# Editing an antibody Fv against a Paenibacillus MobA-like protein

The target is a MobA-like NTP transferase domain-containing protein from Paenibacillus; the sequence used may be just one domain of it.

Target sequence: MMTGLILAGGPSKRMNGKRKALLPFGGEILLQRQIRELRKSCAEIIVAAEDPKPYLRLVDTDVRIITDYYHGKGPLGGMHAGLSLARHDSVWVVGCGMPFISARAAVLLDQLRTCGAEAAIPLIEGREYPLHGVYGKSCARQALALMERGERHVSALMPALRWIKADETFLLEAGIDPLFTMNIVTDEQYEHALQFAEKLAMM

Starting Fv: VH: QVQLVQSGGGVVQPGRSLKLSCLASGYTVGDDANNWVKQRPGRGLEWIGRIDAYSDETHYNQDFKDRFTISRDKSKNTLYLQMNSLRPEDTAVYYCARSGFFRLEDWGQGTLVTVSS VL: DIQMTQSPSTLSASVGDRVTITCKASENIGFYLSWYQQKPGKAPKLLIYGAFNLKTGVPSRFSGSGSGTDFTLTISSLQPDDFATYYCGQSYRTPYTFGQGTKVEVK

Computed backbone of the complex, before any changes:
Amino acid sequence: MMTGLILAGGPSKRMNGKRKALLPFGGEILLQRQIRELRKSCAEIIVAAEDPKPYLRLVDTDVRIITDYYHGKGPLGGMHAGLSLARHDSVWVVGCGMPFISARAAVLLDQLRTCGAEAAIPLIEGREYPLHGVYGKSCARQALALMERGERHVSALMPALRWIKADETFLLEAGIDPLFTMNIVTDEQYEHALQFAEKLAMM
Amino acid sequence: QVQLVQSGGGVVQPGRSLKLSCLASGYTVGDDANNWVKQRPGRGLEWIGRIDAYSDETHYNQDFKDRFTISRDKSKNTLYLQMNSLRPEDTAVYYCARSGFFRLEDWGQGTLVTVSS
Amino acid sequence: DIQMTQSPSTLSASVGDRVTITCKASENIGFYLSWYQQKPGKAPKLLIYGAFNLKTGVPSRFSGSGSGTDFTLTISSLQPDDFATYYCGQSYRTPYTFGQGTKVEVK
Repeated sequence: MMTGLILAGGPSKRMNGKRKALLPFGGEILLQRQIRELRKSCAEIIVAAEDPKPYLRLVDTDVRIITDYYHGKGPLGGMHAGLSLARHDSVWVVGCGMPFISARAAVLLDQLRTCGAEAAIPLIEGREYPLHGVYGKSCARQALALMERGERHVSALMPALRWIKADETFLLEAGIDPLFTMNIVTDEQYEHALQFAEKLAMM
Repeated sequence: QVQLVQSGGGVVQPGRSLKLSCLASGYTVGDDANNWVKQRPGRGLEWIGRIDAYSDETHYNQDFKDRFTISRDKSKNTLYLQMNSLRPEDTAVYYCARSGFFRLEDWGQGTLVTVSS
Repeated sequence: DIQMTQSPSTLSASVGDRVTITCKASENIGFYLSWYQQKPGKAPKLLIYGAFNLKTGVPSRFSGSGSGTDFTLTISSLQPDDFATYYCGQSYRTPYTFGQGTKVEVK
């Protein structure tokens, strides 16, 4: 069993100040959708947020909502805080704009990681998706070191970690659709994700 | 706005080499995967290969692997296709294309290469 | 390699007609199917990705459907601008491959 860590962002400039975690998605909000998928493989769920207040009434009481001690450090700060406070060695980290996260993918990534890596990361057409990666708790140390050097993005961890890739071929051969890496950044992408979710449900 | 502006085509004799260029704007060429596609006159589309985001790892259609090389220059935001040992059947329009999530999102205008005596 | 087979190769139609083009993959490619439009002397243009998602700026008369091995592009009411050649393409596994094309021409 893993710890699930959701990096809840603040207001999105590209979506006119909307908080992506609060976007309506199929009769719930995106955050609630993500928590439901995390429960399939995670014994503990953590939401890292700069401001926890919007989320407090929207999640079950067993979901831990945390802030980091290093204000203004972006996703990397939430990453550090979540890894440091996780109760399990394996931490499945997701970004708040990802509507199709996959517990099956996370279990496979954890299996790869425990073969001798500090993290397992999806790699689709050469693009790393650290915000659907599985990390060992010890990666908190590298996250802290990078924050102290002024880094803000989770991608900065990739050169600093011993990580193993799960590329598109590997995922597809394992029967895992790489759709789980889809991330909503714009209102248009949000509308397309809703339409896609509708069609998947009709199948 | 993404644009891909191609250059470097022309008429060459069989056995010669040619290097095609594809100047990208509106995105950083190293941040996305990029592709080359061939279209012979009156024929369909044939994928040549892809260079991955961030790394310089390349993937080729087997038919081109030994004669064609994809590369990029991040300082010039430019993609390249090096074509060696050209044959008459290499006469085609060549397109560069930026990858989106499992698709060829944006295409250059195409560059005509004619291989003839 | 994954073979992509389009039908028909040529289609004659009039403005206002409903046009349907099919694409069959030789193996299961999930939803990783795109549709491209190409006019003479021009580069291909992405219309639809993920089998059914319209690219920004593509008119709503275009739609896509299907999954696995059987896919369809539909133009609900053909417009003069829609006379072109259409290609399906898979980006599920390298080498990426395309259908042979469907030319939609004036009846």

The site spans a loop running from I124 to Y129, the strand residue K165, and a largely helical stretch from E168 to M203. Binder residues carry HC (heavy chain) or LC (light chain), and unprefixed residues belong to the target. Numbering is sequential along each chain and follows no antibody scheme.

Nothing here is measured; all structures and effects are predicted. Each design is an edit of the reference, meaning the best design so far, which is initially the starting Fv.

## Design 1: HC A33N

Effect of HC A33N on predicted target engagement: reduced relative to the reference. HC A33, in CDR-H1, rests its methyl group against E125. With asparagine there, the complex cannot be modelled reliably. The larger, polar side chain may crowd E125, which several other binder residues also touch.

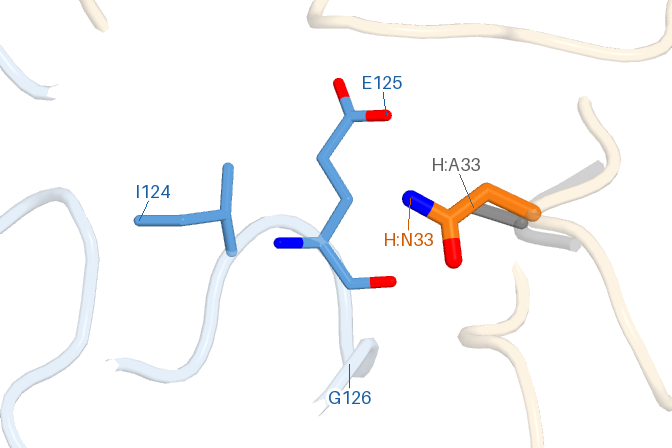
HC A33N overlaid on the reference pose near I124, E125 and G126, with the old side chain gray, the new one orange and target residues blue. Here and below, any dashes link polar atoms that lie close in one sampled model; the text counts only contacts that most of the models share.

## Design 2: HC S99Y

The HC S99Y variant is predicted to be a worse binder than the reference. HC S99, in CDR-H3, hydrogen bonds to E125, and the variant has no dependable pose. Tyrosine keeps a hydroxyl but holds it at the far end of a bulky ring, probably too far out to serve the same partner.

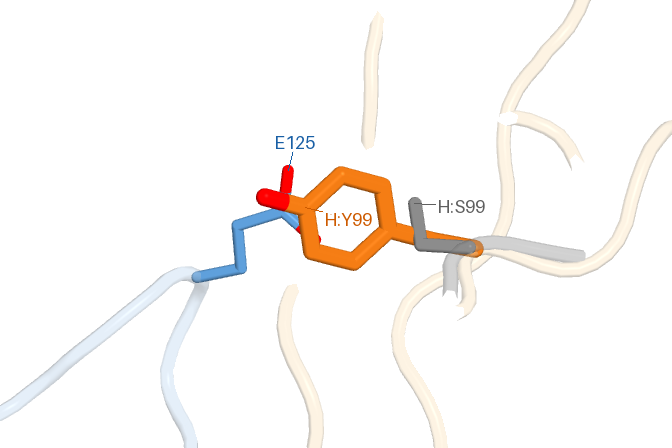
HC S99Y overlaid on the reference pose, with E125.

## Design 3: HC A53E

The HC A53E variant — drop; it is expected to bind the target worse. HC A53, in CDR-H2, makes a backbone-to-backbone hydrogen bond with E125 and lies against R127. Glutamate might seem a good partner for that arginine, but no trustworthy pose emerges. It may be too long for the space, and it adds negative charge near E125.

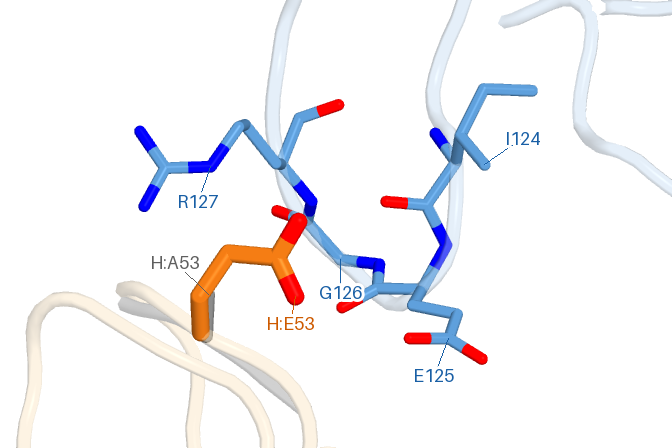
HC A53E overlaid on the reference pose, with I124, E125, G126 and R127.

## Design 4: HC-facing CDR-L3 residue, LC Y96E

Effect of LC Y96E on predicted engagement: reduced relative to the reference. LC Y96 hydrogen bonds to E125, whereas the variant's placement is uncertain. The edit replaces a hydrogen-bond donor with a carboxylate, which would be expected to repel the target's glutamate.

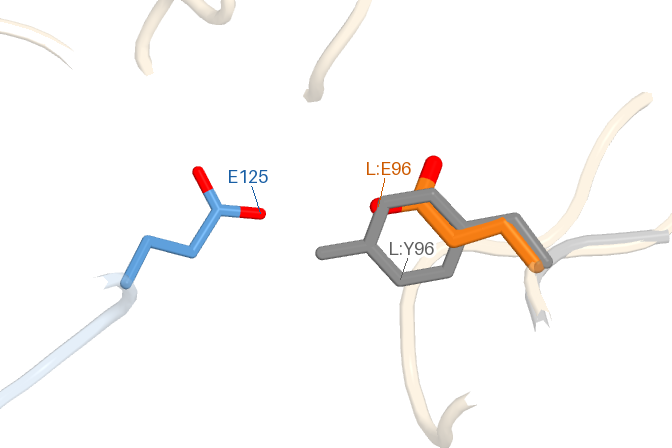
LC Y96E overlaid on the reference pose, with E125.

## Design 5: HC A53M

The HC A53M variant is modelled as a worse binder than the reference. Alanine's contacts with E125 and R127 again give way to an unreliable pose. Methionine is uncharged, so charge alone is unlikely to explain both results here. Length is the shared feature, suggesting little room where the two backbones meet.

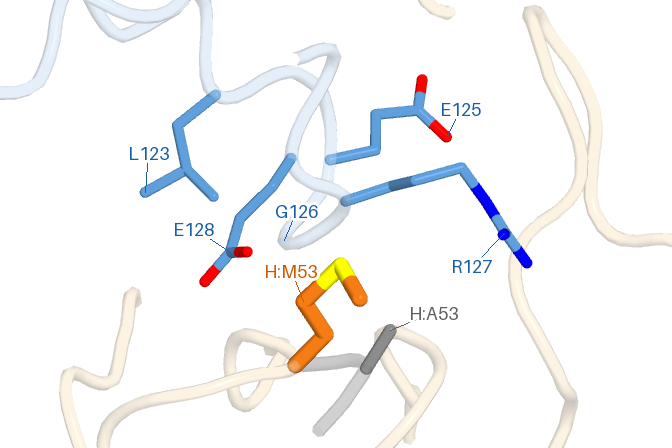
HC A53M with L123, E125, G126, R127 and E128.

## Design 6: LC Y96I

The LC Y96I variant — drop; predicted binding is weaker. Isoleucine cannot replace tyrosine's hydrogen bond to E125, and the Fv finds no well-defined position on the target. Together with LC Y96E, this suggests that the position needs a donor able to reach the carboxylate.

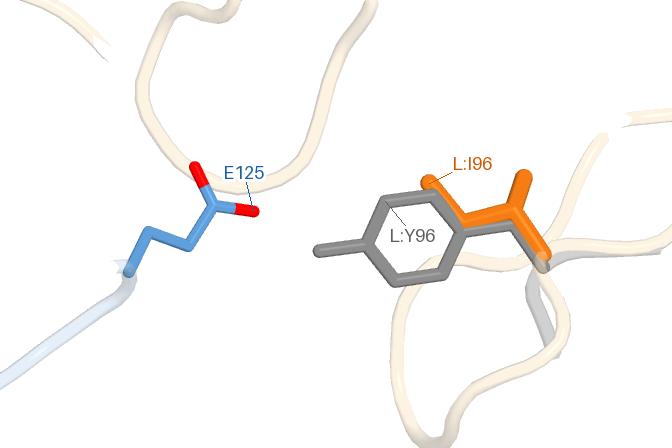
LC Y96I overlaid on the reference pose, with E125.

## Design 7: HC R50A

Effect of HC R50A on computed engagement: reduced relative to the reference. HC R50, in CDR-H2, lies against E125 and forms salt bridges with both E125 and E168. The alanine variant yields no reliable complex, plausibly because it removes both the reach and the positive charge that suit this acidic patch.

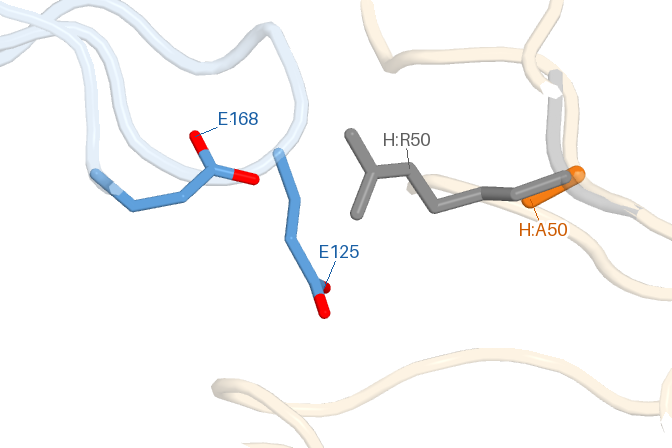
HC R50A overlaid on the reference pose, with E125 and E168.

## Design 8: LC Y32R

The LC Y32R variant is predicted to bind worse than the reference. LC Y32, in CDR-L1, nestles against D177 and P178 and hydrogen bonds to D177 and the L179 backbone. Arginine could in principle pair with D177, yet the resulting pose is uncertain. A flexible cation probably cannot reproduce the fit of a flat ring with a precisely placed hydroxyl.

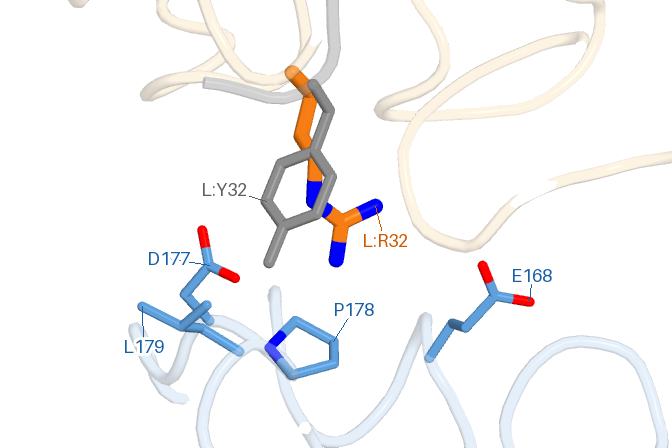
LC Y32R with E168, D177, P178 and L179.

## Design 9: LC N53L

The LC N53L variant — keeper; it is predicted to bind far better and becomes the reference. LC N53, in CDR-L2, only grazes H192 and F196. Leucine sits firmly against H192, Q195 and F196, and its nonpolar surface likely suits the rings on this helix face. Nearby, LC F31 gains contact with K199 and LC F52 with Q195.

The improvement comes despite losses at E125, which gives up its salt bridge with HC R50, its backbone hydrogen bond with HC A53 and its hydrogen bond with HC S99.

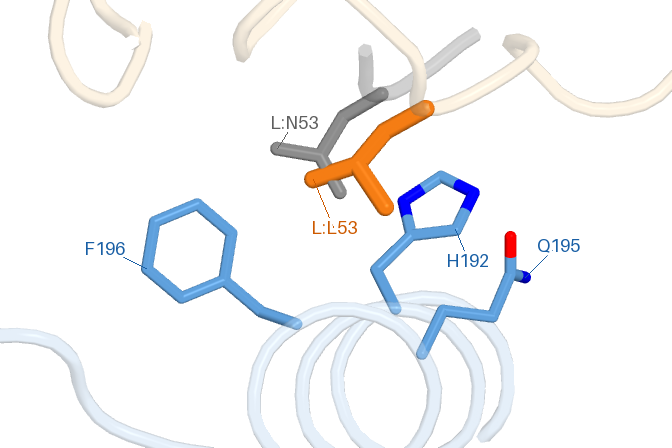
LC N53L with H192, Q195 and F196.

## Design 10: HC A53P

Effect of HC A53P on predicted engagement: comparable to the reference. In this background HC A53 touches only R127, while proline touches G126 as well. Proline is compact, which may be why it is tolerated where glutamate and methionine were not. The added contact brings no clear gain, so alanine stays.

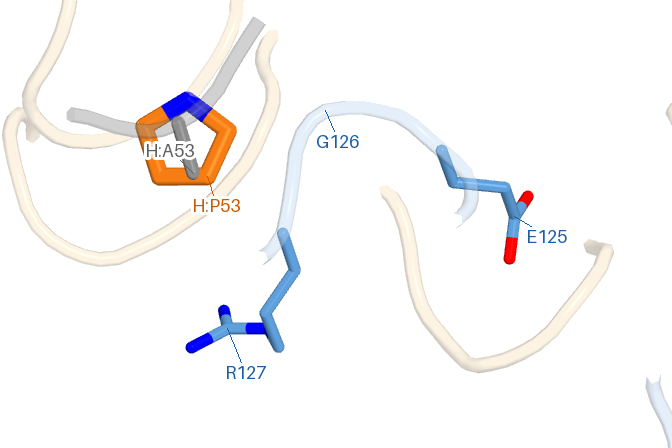
HC A53P with E125, G126 and R127.

## Design 11: HC A33N

Now paired with LC L53, the HC A33N variant is predicted to be a far worse binder than the reference. HC A33 only brushes E125 here, yet asparagine again leaves the pose unresolved. So faint a contact does not explain the size of the loss, though a shortage of room remains plausible.

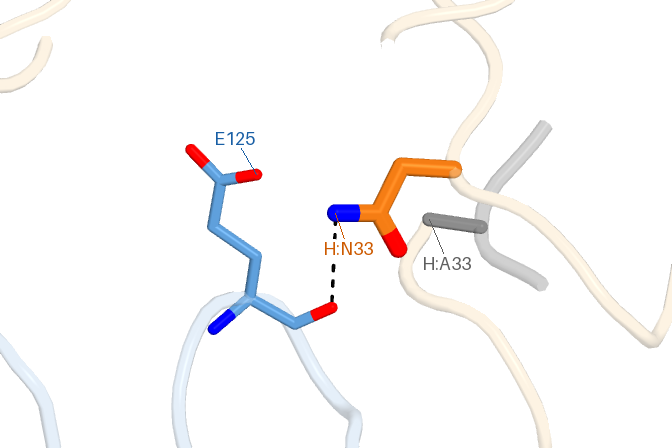
HC A33N with E125.

## Design 12: LC L53K

The LC L53K variant — drop; it is expected to bind far worse. Leucine's packing with H192, Q195 and F196 is replaced by a complex too uncertain to interpret. Lysine has a hydrocarbon stem, but its charged tip and unbranched shape probably match this patch poorly.

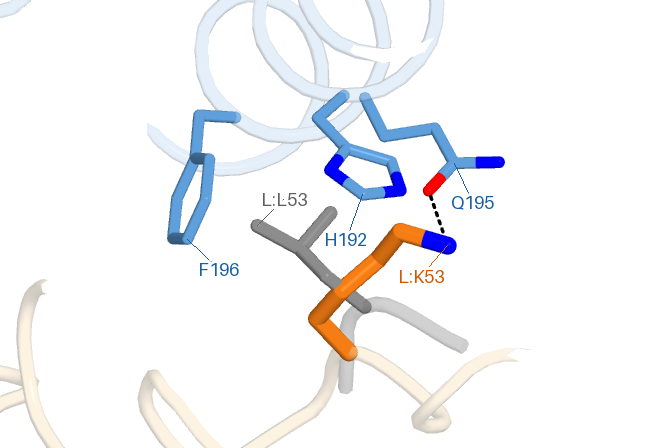
LC L53K with H192, Q195 and F196.

## Design 13: LC L54F

Effect of LC L54F on predicted engagement: reduced relative to the reference. LC L54, in CDR-L2, hydrogen bonds to H192 through its backbone. Phenylalanine loses that bond and makes only glancing contact with E188 and H192, while LC T56 loses its backbone hydrogen bond to E188. The larger ring may shift this stretch of main chain out of position.

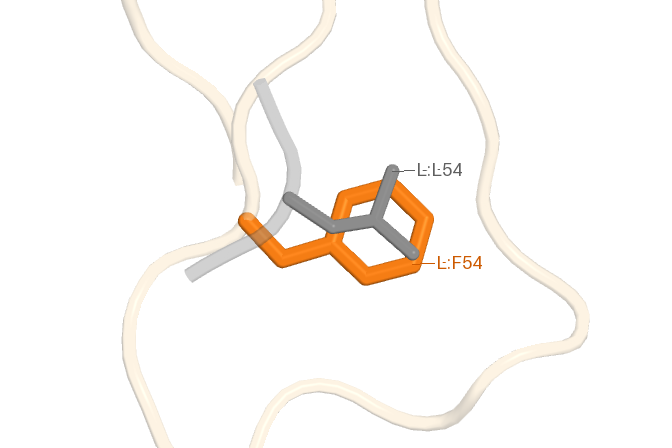
LC L54F, with no target residue close enough to be drawn.

## Design 14: LC Y96R

The LC Y96R variant is predicted to be a far better binder than the reference, and replaces it. Since Design 9, LC Y96 has had only marginal contact with E125, whereas arginine forms a salt bridge with it. A long, positively charged donor supplies what glutamate and isoleucine could not.

The heavy chain also closes back onto E125: HC A33 regains its packing, HC R50 its salt bridge and HC A53 its backbone hydrogen bond. The new charge pair may steady this whole side of the interface.

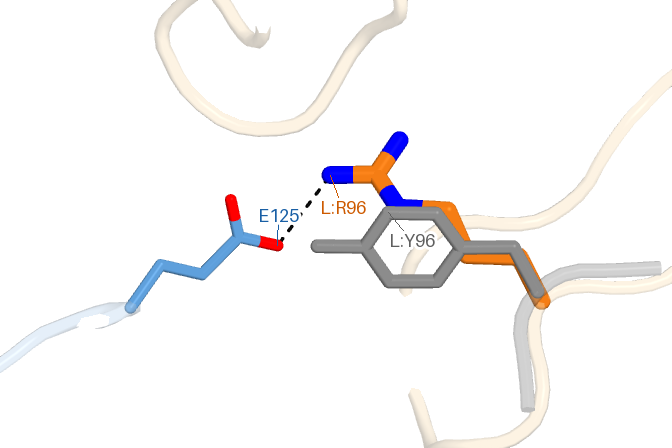
LC Y96R with E125.

## Design 15: LC L53N

The LC L53N variant — drop; predicted binding is far weaker. In the reference, leucine contacts H192 and Q195, and restoring the original asparagine leaves no credible pose. LC R96 therefore does not appear to make the leucine dispensable.

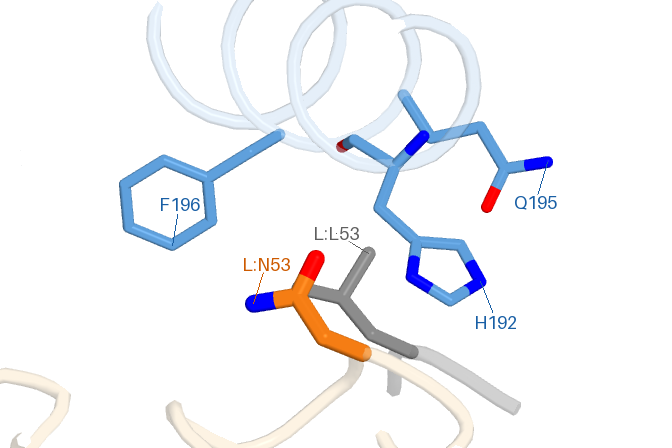
LC L53N with H192, Q195 and F196.

## The resulting Fv

The best design overall is Design 14, carrying LC N53L/Y96R. It is predicted to bind far better than the starting Fv, with a confidently modelled interface.

Final Fv: VH: QVQLVQSGGGVVQPGRSLKLSCLASGYTVGDDANNWVKQRPGRGLEWIGRIDAYSDETHYNQDFKDRFTISRDKSKNTLYLQMNSLRPEDTAVYYCARSGFFRLEDWGQGTLVTVSS VL: DIQMTQSPSTLSASVGDRVTITCKASENIGFYLSWYQQKPGKAPKLLIYGAFLLKTGVPSRFSGSGSGTDFTLTISSLQPDDFATYYCGQSYRTPRTFGQGTKVEVK

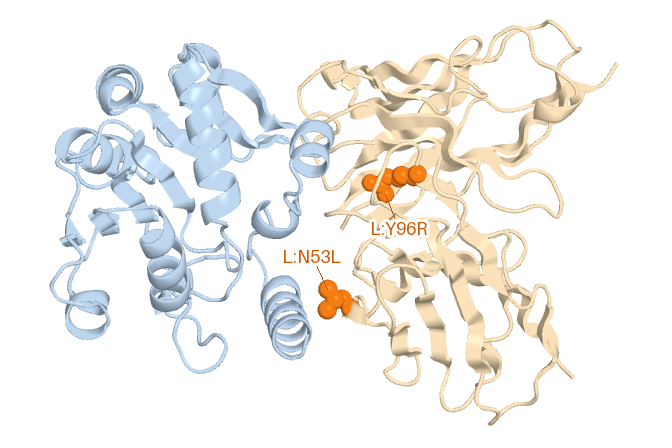
The whole final complex, with the target pale blue, the binder pale orange and the side chains that differ from the start as orange spheres.

## What the target wants from a binder

Around E125, the predictions favor positive charge and well-placed donors: arginine at LC 96, arginine at HC 50, which also reaches E168, and serine at HC 99. They favor compact residues where the binder hugs this loop, with alanine at HC 33 and alanine or proline at HC 53.

Along the helix bearing H192, Q195 and F196, they favor nonpolar leucine at LC 53, with LC L54 retained so that the backbone bonds to H192 and E188 persist. Between these regions, tyrosine at LC 32 gives both packing and hydrogen bonds at D177 to L179.

Other modelled contacts were never tested by an edit. They include salt bridges from HC D32 to R127 and HC E57 to K165, and aromatic packing by HC F101, HC F102, LC F31 and LC F52.

The predictions disfavor long or bulky side chains in the close quarters beside E125, acidic or purely nonpolar residues at LC 96, and polar or charged ones at LC 53. They also disfavor adding a charge simply because an opposite one lies nearby, as HC A53E and LC Y32R illustrate.